# Antibody variants against the UPF0728 protein C10orf53 homolog

A glutamate sits on one strand of this site, putting a negative charge right beside a run of hydrophobic side chains. The target is the UPF0728 protein C10orf53 homolog from jawed vertebrates, and the binder is an antibody Fv. All structures and changes in binding here are computed, and none has been checked by measurement.

Target sequence: MPQAALVTIRYGPYESCGVVDHRTSRLQGLQAMLEANGHHCILEQFLDWNMVEIIVKGESVFTCKITDLDFGGDGKLDPICKAAVKAVNDAY

Starting design: VH: EVQLVQSGAEVKKPGSSVKVSCKASGGNFRRSLVSWVRQAPGQGLEWMGGIVVIADPTNYAQKFQGRVTITADESTSTAYMELSSLRSEDTAVYYCARRAVTPEEPAEYSWGQGTLVTVSS VL: NFMLTQPHSVSESPGKTVTISCTRSSGRVRSHPVYWYQQRPGSAPTTVIYRGIERASGVPDRFSGSIDSSSNSASLTISGLKTEDEADYYCQSSDNNIINMVFGGGTKLTVL

Predicted complex (target, then binder):
Amino acid sequence: MPQAALVTIRYGPYESCGVVDHRTSRLQGLQAMLEANGHHCILEQFLDWNMVEIIVKGESVFTCKITDLDFGGDGKLDPICKAAVKAVNDAY
Amino acid sequence: EVQLVQSGAEVKKPGSSVKVSCKASGGNFRRSLVSWVRQAPGQGLEWMGGIVVIADPTNYAQKFQGRVTITADESTSTAYMELSSLRSEDTAVYYCARRAVTPEEPAEYSWGQGTLVTVSS
Amino acid sequence: NFMLTQPHSVSESPGKTVTISCTRSSGRVRSHPVYWYQQRPGSAPTTVIYRGIERASGVPDRFSGSIDSSSNSASLTISGLKTEDEADYYCQSSDNNIINMVFGGGTKLTVL
Repeated sequence: MPQAALVTIRYGPYESCGVVDHRTSRLQGLQAMLEANGHHCILEQFLDWNMVEIIVKGESVFTCKITDLDFGGDGKLDPICKAAVKAVNDAY
Repeated sequence: EVQLVQSGAEVKKPGSSVKVSCKASGGNFRRSLVSWVRQAPGQGLEWMGGIVVIADPTNYAQKFQGRVTITADESTSTAYMELSSLRSEDTAVYYCARRAVTPEEPAEYSWGQGTLVTVSS
Repeated sequence: NFMLTQPHSVSESPGKTVTISCTRSSGRVRSHPVYWYQQRPGSAPTTVIYRGIERASGVPDRFSGSIDSSSNSASLTISGLKTEDEADYYCQSSDNNIINMVFGGGTKLTVL
């Protein structure tokens, strides 16, 4: 079993239907994929609009736009979630 | 609402160790960041270290590296801070503080009541 | 490593408005959550503001937090000042490791 890591997902607000807010529904697949790979995810809001940043051991290892992530699901078919998991795993 | 109850005041001799407990109620203890902060008489707040309870990662302020150990026990919802090789300048009130690391809870810090540790010969 | 700089003391009359600044020495203030704590003499700190702008539970509307990216600072504003607001106020923030805490030096608020 790979060693579990604490993974911090920092995410900014984004606009949906004219409202800017912090939302987690587009993070569900990313969280599911990281946890399926044995990592413990925590979420941290920040003020950088549209941004997702993944932190492992104090280092930024992956970024993307939250609006490019698929809504909901387990993330298995989302190429961005696959790339994120690879980046986290490679950070050993 | 999260409440934190700390262990009672202690009087210690130089060179000894102290272990302060911080029992949490309310909130999700597993999804907590618990921090330890001290305040010497008449001084400001000084961070010592912290722990994210899930997966047990810790970090310590450089000043305390090697003397401080922070742990958590999920079964009792209790965090601990142990400071070794005590000196008179370690006389302070020691606080625990906790916030959620999950969006299901507000990320505001709750503070324990403080534990006075007096180091004197 | 970074520092948070606060004025040592501020004073103002009851009913007036005071603003306490908190300037971050490096890294962007808006990229890391800022907290404000109130501490009355002999008491534990209590949270007033979290995430720079959010009031903690039970905190009156006259307390507000703000972020100014151009000066790389956070501010705590207290309007309608009351004598019970006399306390020490600390700002606090972090870096990419959310476990880290850095406190400002504290500001003594006097209500004359």

HC and LC mark the antibody's heavy and light chains, each numbered sequentially. In the starting model that glutamate, target E44, lies against HC R99 and LC P33. CDR-H2 covers target L6 and H40, CDR-H3 runs along I42 and L43, and CDR-L1 gathers around L47 and D48.

## 1. HC R31Y

HC R31, in CDR-H1, hydrogen bonds to the backbone of target C41. Against the target, the R31Y variant is predicted to perform better than the start, and it becomes the working design.

The tyrosine only grazes C41, while elsewhere LC I98 gains contact with target E44. Trading a hydrogen bond for so light a touch does not explain the improvement.

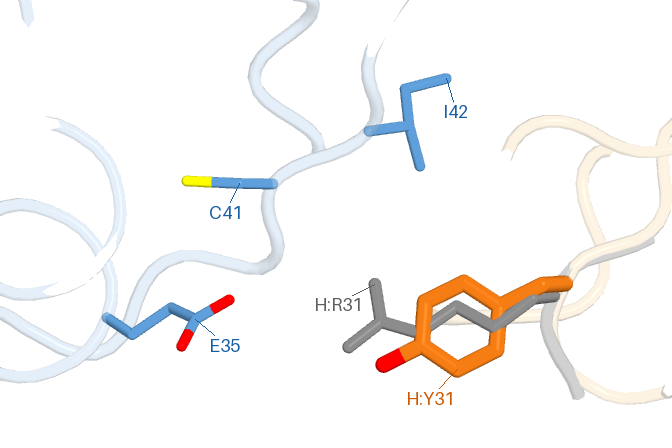
HC R31Y near target E35, C41 and I42, with the old side chain in gray, the new one in orange and target residues in blue. Each close-up shows one of several predicted models, with close polar atoms joined by dashes; the description keeps to bonds found in a majority of the models.

## 2. LC R51Q

In CDR-L2, LC R51 lies against target Q45 and hydrogen bonds to it. For R51Q, predicted binding is higher, so the mutation is carried forward.

The glutamine still rests on Q45, without the hydrogen bond. A shorter, neutral side chain may cost less to desolvate and hold in place here.

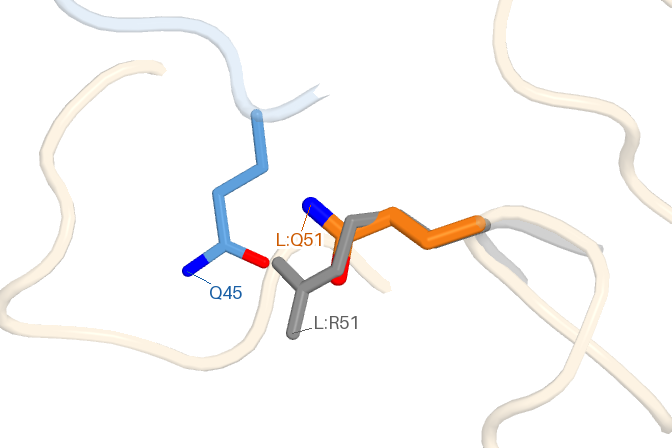
LC R51Q beside target Q45.

## 3. HC A55H

The methyl group of HC A55, in CDR-H2, sits against target H40. The computed verdict on A55H is strongly detrimental, and alanine stays.

The histidine also meets H40, so the contact survives. I suspect that a bulky, polar ring is hard to accommodate where a methyl fits.

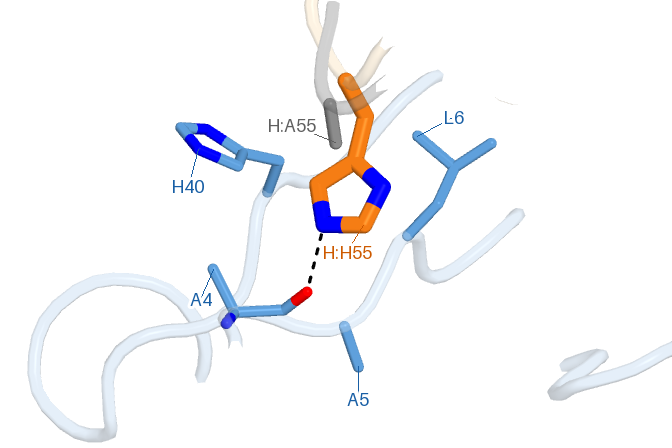
HC A55H with target A4, A5, L6 and H40.

## 4. LC I53Y

LC I53 belongs to CDR-L2 and has no consistent contact with the target. The I53Y variant is expected to perform on par with the working design and is not kept.

The tyrosine reaches just far enough to brush target H22 and L47, probably burying too little surface to matter.

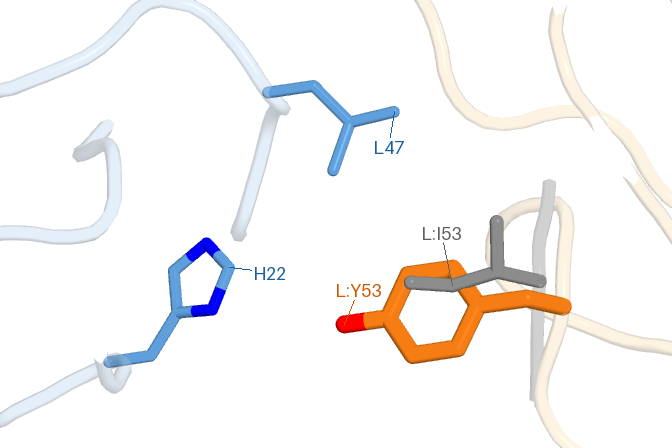
LC I53Y near target H22 and L47.

## 5. LC P33S

The ring of LC P33, in CDR-L1, rests against target E44. For P33S, modelled binding is lower, and proline is retained.

Serine does make a hydrogen bond to E44. That bond has to compete with water, however, and may not repay the loss of proline's packing and its restraint on the loop.

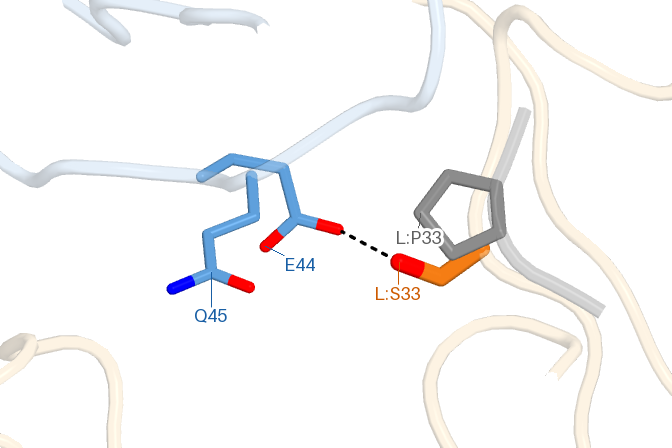
LC P33S with target E44 and Q45.

## 6. LC I98R

From CDR-L3, LC I98 packs against both target I42 and E44. The prediction for I98R is severely detrimental, and the working design is unchanged.

The variant cannot be placed reliably on the target, so its contacts are unknown. Although E44 offers an opposite charge nearby, a guanidinium group is probably a poor neighbour for the hydrophobic I42.

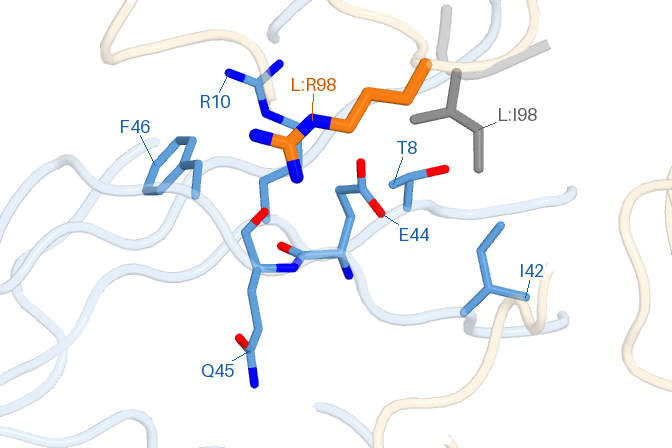
LC I98R laid onto the earlier design's pose, with target T8, R10, I42, E44, Q45 and F46.

## 7. HC V52T

HC V52, in CDR-H2, makes a hydrophobic contact with target L6. The V52T variant is predicted to perform worse than the working design and is set aside.

Threonine keeps the L6 contact, HC A55 now touches L6 too, and LC N96 gains a hydrogen bond to the backbone of target G58. Since threonine is nearly valine's shape, the likely cost is a hydroxyl in nonpolar surroundings.

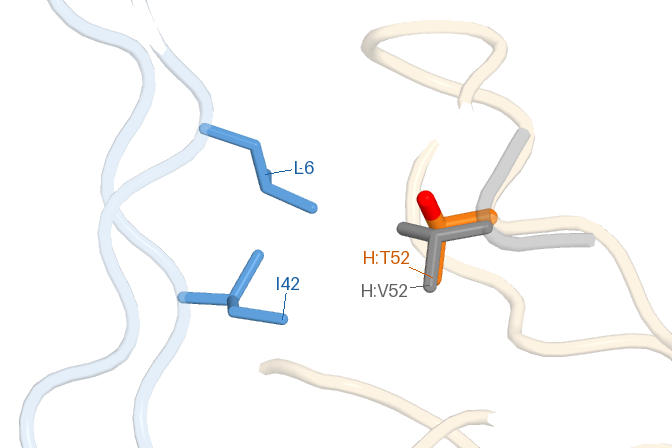
HC V52T beside target L6 and I42.

## 8. LC I98F

This mutation puts an aromatic ring in place of LC I98, which spans target I42 and E44. For I98F, computed binding is lower, so isoleucine remains.

Phenylalanine holds on to I42 but loses E44. HC A55 picks up target L6, while a backbone hydrogen bond between HC V101 and target L43 disappears. The larger ring may nudge the Fv out of register, suggesting that shape matters here as well as hydrophobicity.

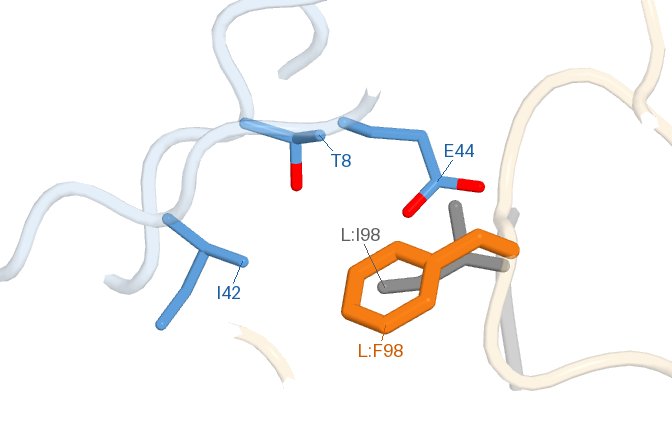
LC I98F with target T8, I42 and E44.

## 9. HC R99N

HC R99, in CDR-H3, forms a salt bridge with target E44. R99N comes out as detrimental in the modelling and is dropped.

Asparagine makes no lasting contact with the target. It is short and uncharged, and the missing salt bridge is the simplest explanation.

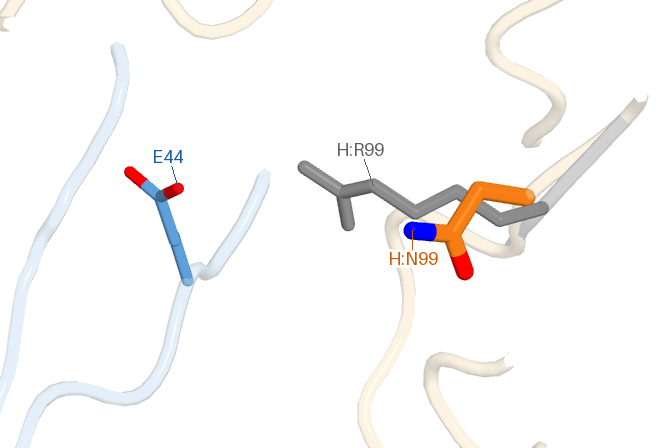
HC R99N and target E44.

## 10. LC P33R

Here arginine replaces LC P33, the proline lying against target E44. The P33R variant is expected to perform worse than the working design, which keeps its proline.

The arginine forms a salt bridge with E44, but the backbone bond from HC V101 to target L43 is lost. Serine and arginine both offer E44 a polar partner without benefit, which points to proline's compact, rigid shape as the useful feature.

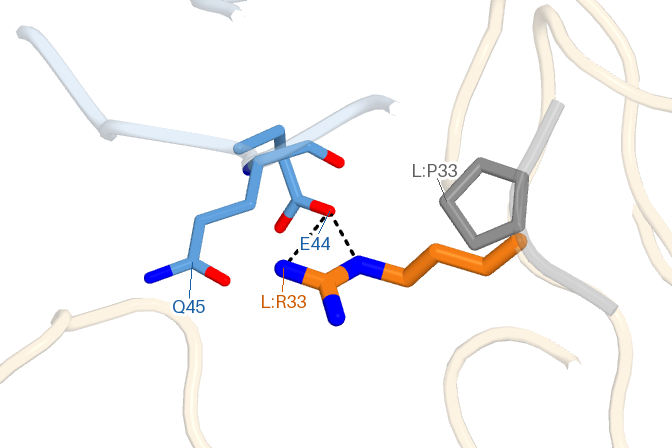
LC P33R with target E44 and Q45.

## 11. LC R30K

LC R30, in CDR-L1, forms a salt bridge with target D48. It also lies against target L47 and hydrogen bonds to that residue's backbone through both main chain and side chain. For R30K, predicted binding is steady, and arginine stays.

Lysine keeps the main-chain bond and touches D48 without a salt bridge. The arginine's side-chain interactions apparently add little.

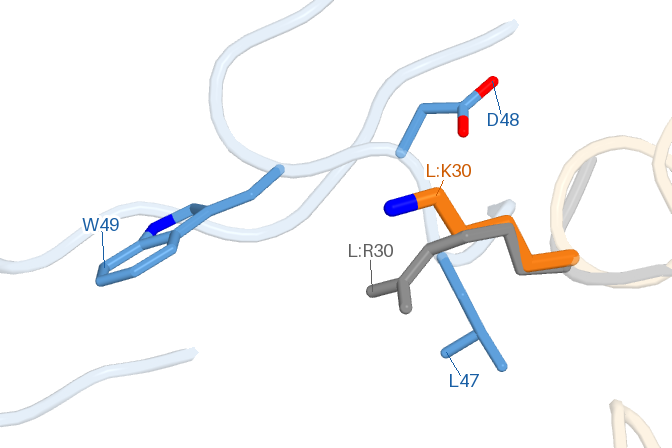
LC R30K near target L47, D48 and W49.

## 12. HC R99E

This mutation reverses the charge of HC R99, the salt-bridge partner of target E44. The computed effect of R99E is strongly detrimental, and it is not adopted.

No dependable binding pose emerges. Presumably the glutamate both removes the bridge and repels E44, which would fit a larger penalty than neutral asparagine incurs.

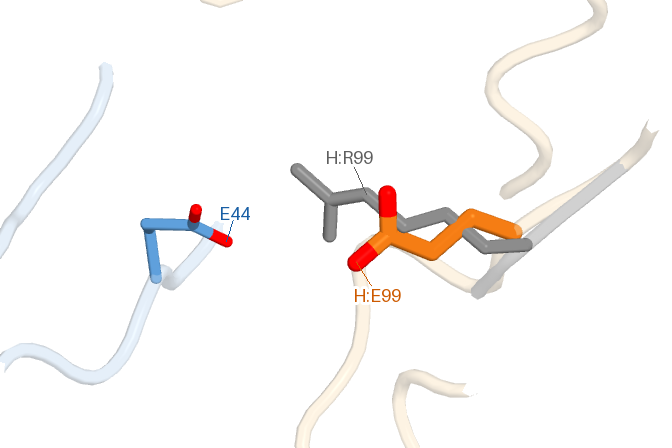
HC R99E laid onto the earlier design's pose, with target E44.

## 13. HC P103D

Further along CDR-H3, HC P103 rests on target T24 and L43. The P103D variant is predicted to perform better than the working design and takes its place.

Aspartate preserves both contacts and adds a hydrogen bond to T24, while HC V52 now also reaches target I42. The gain plausibly comes from adding a polar interaction without giving up packing.

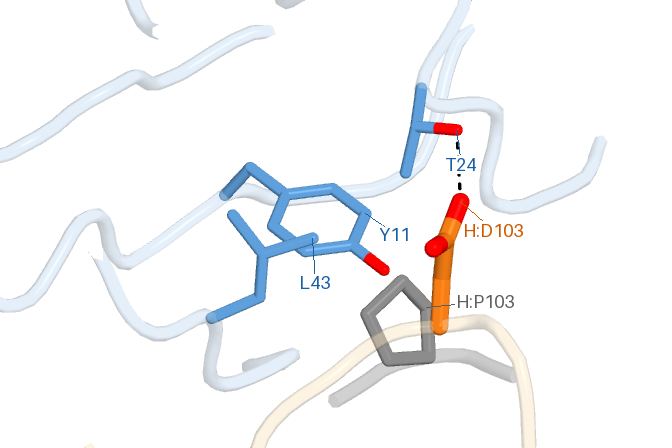
HC P103D with target Y11, T24 and L43.

## 14. LC S31N

LC S31, in CDR-L1, hydrogen bonds to target D48 and, through its backbone, to target R10. For S31N, modelled binding is lower, so serine is kept.

The R10 bond survives, but the bond to D48 goes, as does the packing of LC R30 against D48. The longer amide probably cannot reproduce the geometry of serine's hydroxyl.

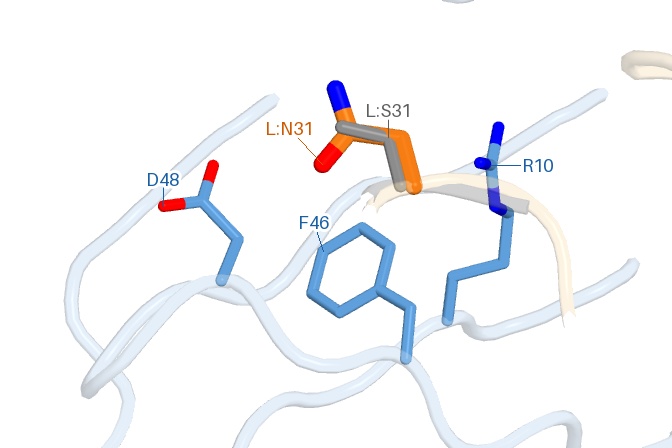
LC S31N with target R10, F46 and D48.

## 15. LC R30E

In the current working design, LC R30 lies against target D48, forms a salt bridge with it, and pairs backbones with target L47. The predicted effect of R30E is inconsequential, and the mutation is not carried forward.

Glutamate keeps the backbone bond and leans on L47, with its charge close to that of D48. As with lysine, this suggests that the main chain does the work. Solvent may screen the repulsion.

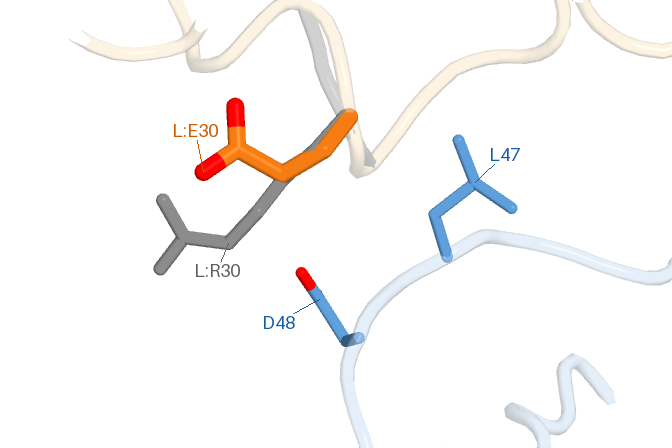
LC R30E beside target L47 and D48.

## 16. HC A55G

Glycine removes the methyl that HC A55 presents to target H40. The A55G variant is expected to perform on par with the working design, and alanine remains.

Contact with H40 becomes marginal, and LC R30 no longer packs against target D48. Taken with the histidine result, this suggests that staying small matters more at HC 55 than the contact itself.

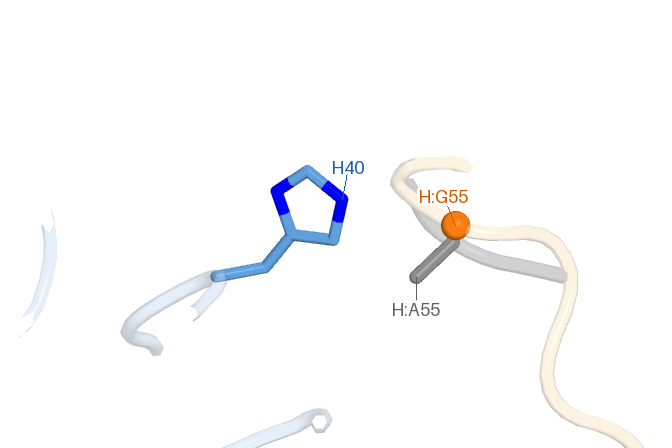
HC A55G and target H40.

## 17. HC V101L

HC V101, in CDR-H3, sets its side chain on target I42 and pairs its backbone with that of target L43. For V101L, computed binding is steady, so valine stays.

Leucine retains both interactions, although packing is lost between HC V52 and target I42 and between LC R30 and target D48. Either aliphatic side chain seems to serve.

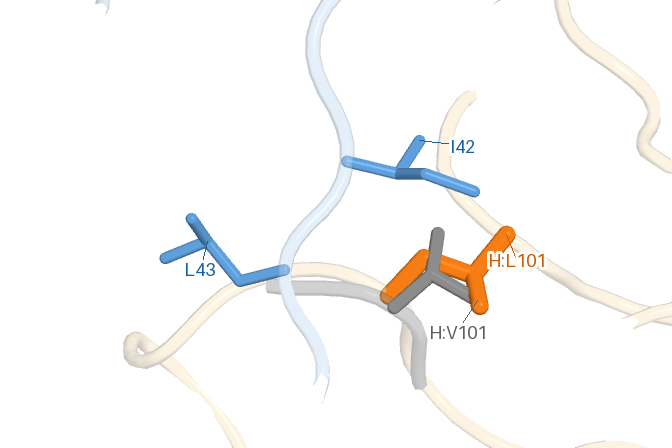
HC V101L with target I42 and L43.

## The resulting design and what the target favors

The best design overall carries HC R31Y, LC R51Q and HC P103D. It is predicted to bind far better than the start, and its interface is modelled with confidence.

Final design: VH: EVQLVQSGAEVKKPGSSVKVSCKASGGNFRYSLVSWVRQAPGQGLEWMGGIVVIADPTNYAQKFQGRVTITADESTSTAYMELSSLRSEDTAVYYCARRAVTDEEPAEYSWGQGTLVTVSS VL: NFMLTQPHSVSESPGKTVTISCTRSSGRVRSHPVYWYQQRPGSAPTTVIYQGIERASGVPDRFSGSIDSSSNSASLTISGLKTEDEADYYCQSSDNNIINMVFGGGTKLTVL

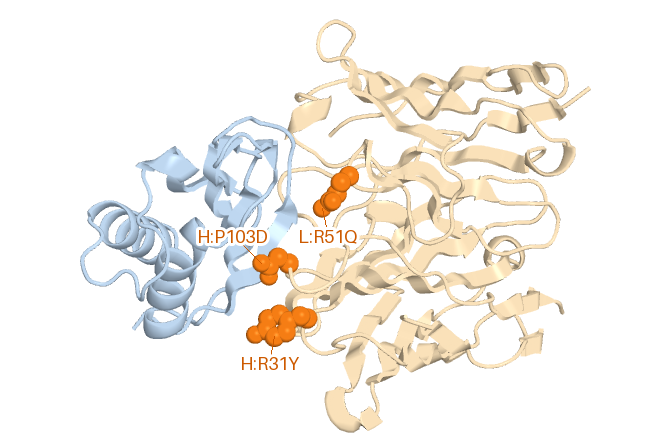
The whole final complex, with the target in pale blue, the binder in pale orange and side chains that differ from the start as orange spheres.

The predictions favor a binder built around the target strand from I42 to E44. They call for arginine at HC 99 to pair with E44, proline at LC 33 beside it, and isoleucine at LC 98 across I42 and E44. Valine or leucine suits HC 101, with its backbone bonded to target L43.

Around that core, they favor nonpolar valine at HC 52 against target L6, a small residue at HC 55 by target H40, and serine at LC 31 for target D48. Aspartate at HC 103 suits target T24. Tyrosine at HC 31 and glutamine at LC 51 are both preferred to arginine, for less clear reasons. LC 30 tolerates either charge, and LC 53 accepts isoleucine or tyrosine.

The largest predicted penalties come from an acid at HC 99, arginine at LC 98 and histidine's bulk at HC 55, so those are the changes to avoid above all. A new polar bond is no guarantee of better predicted binding: it accompanies a gain at HC 103, where the packing is preserved, and a loss at LC 33, where it replaces the packing.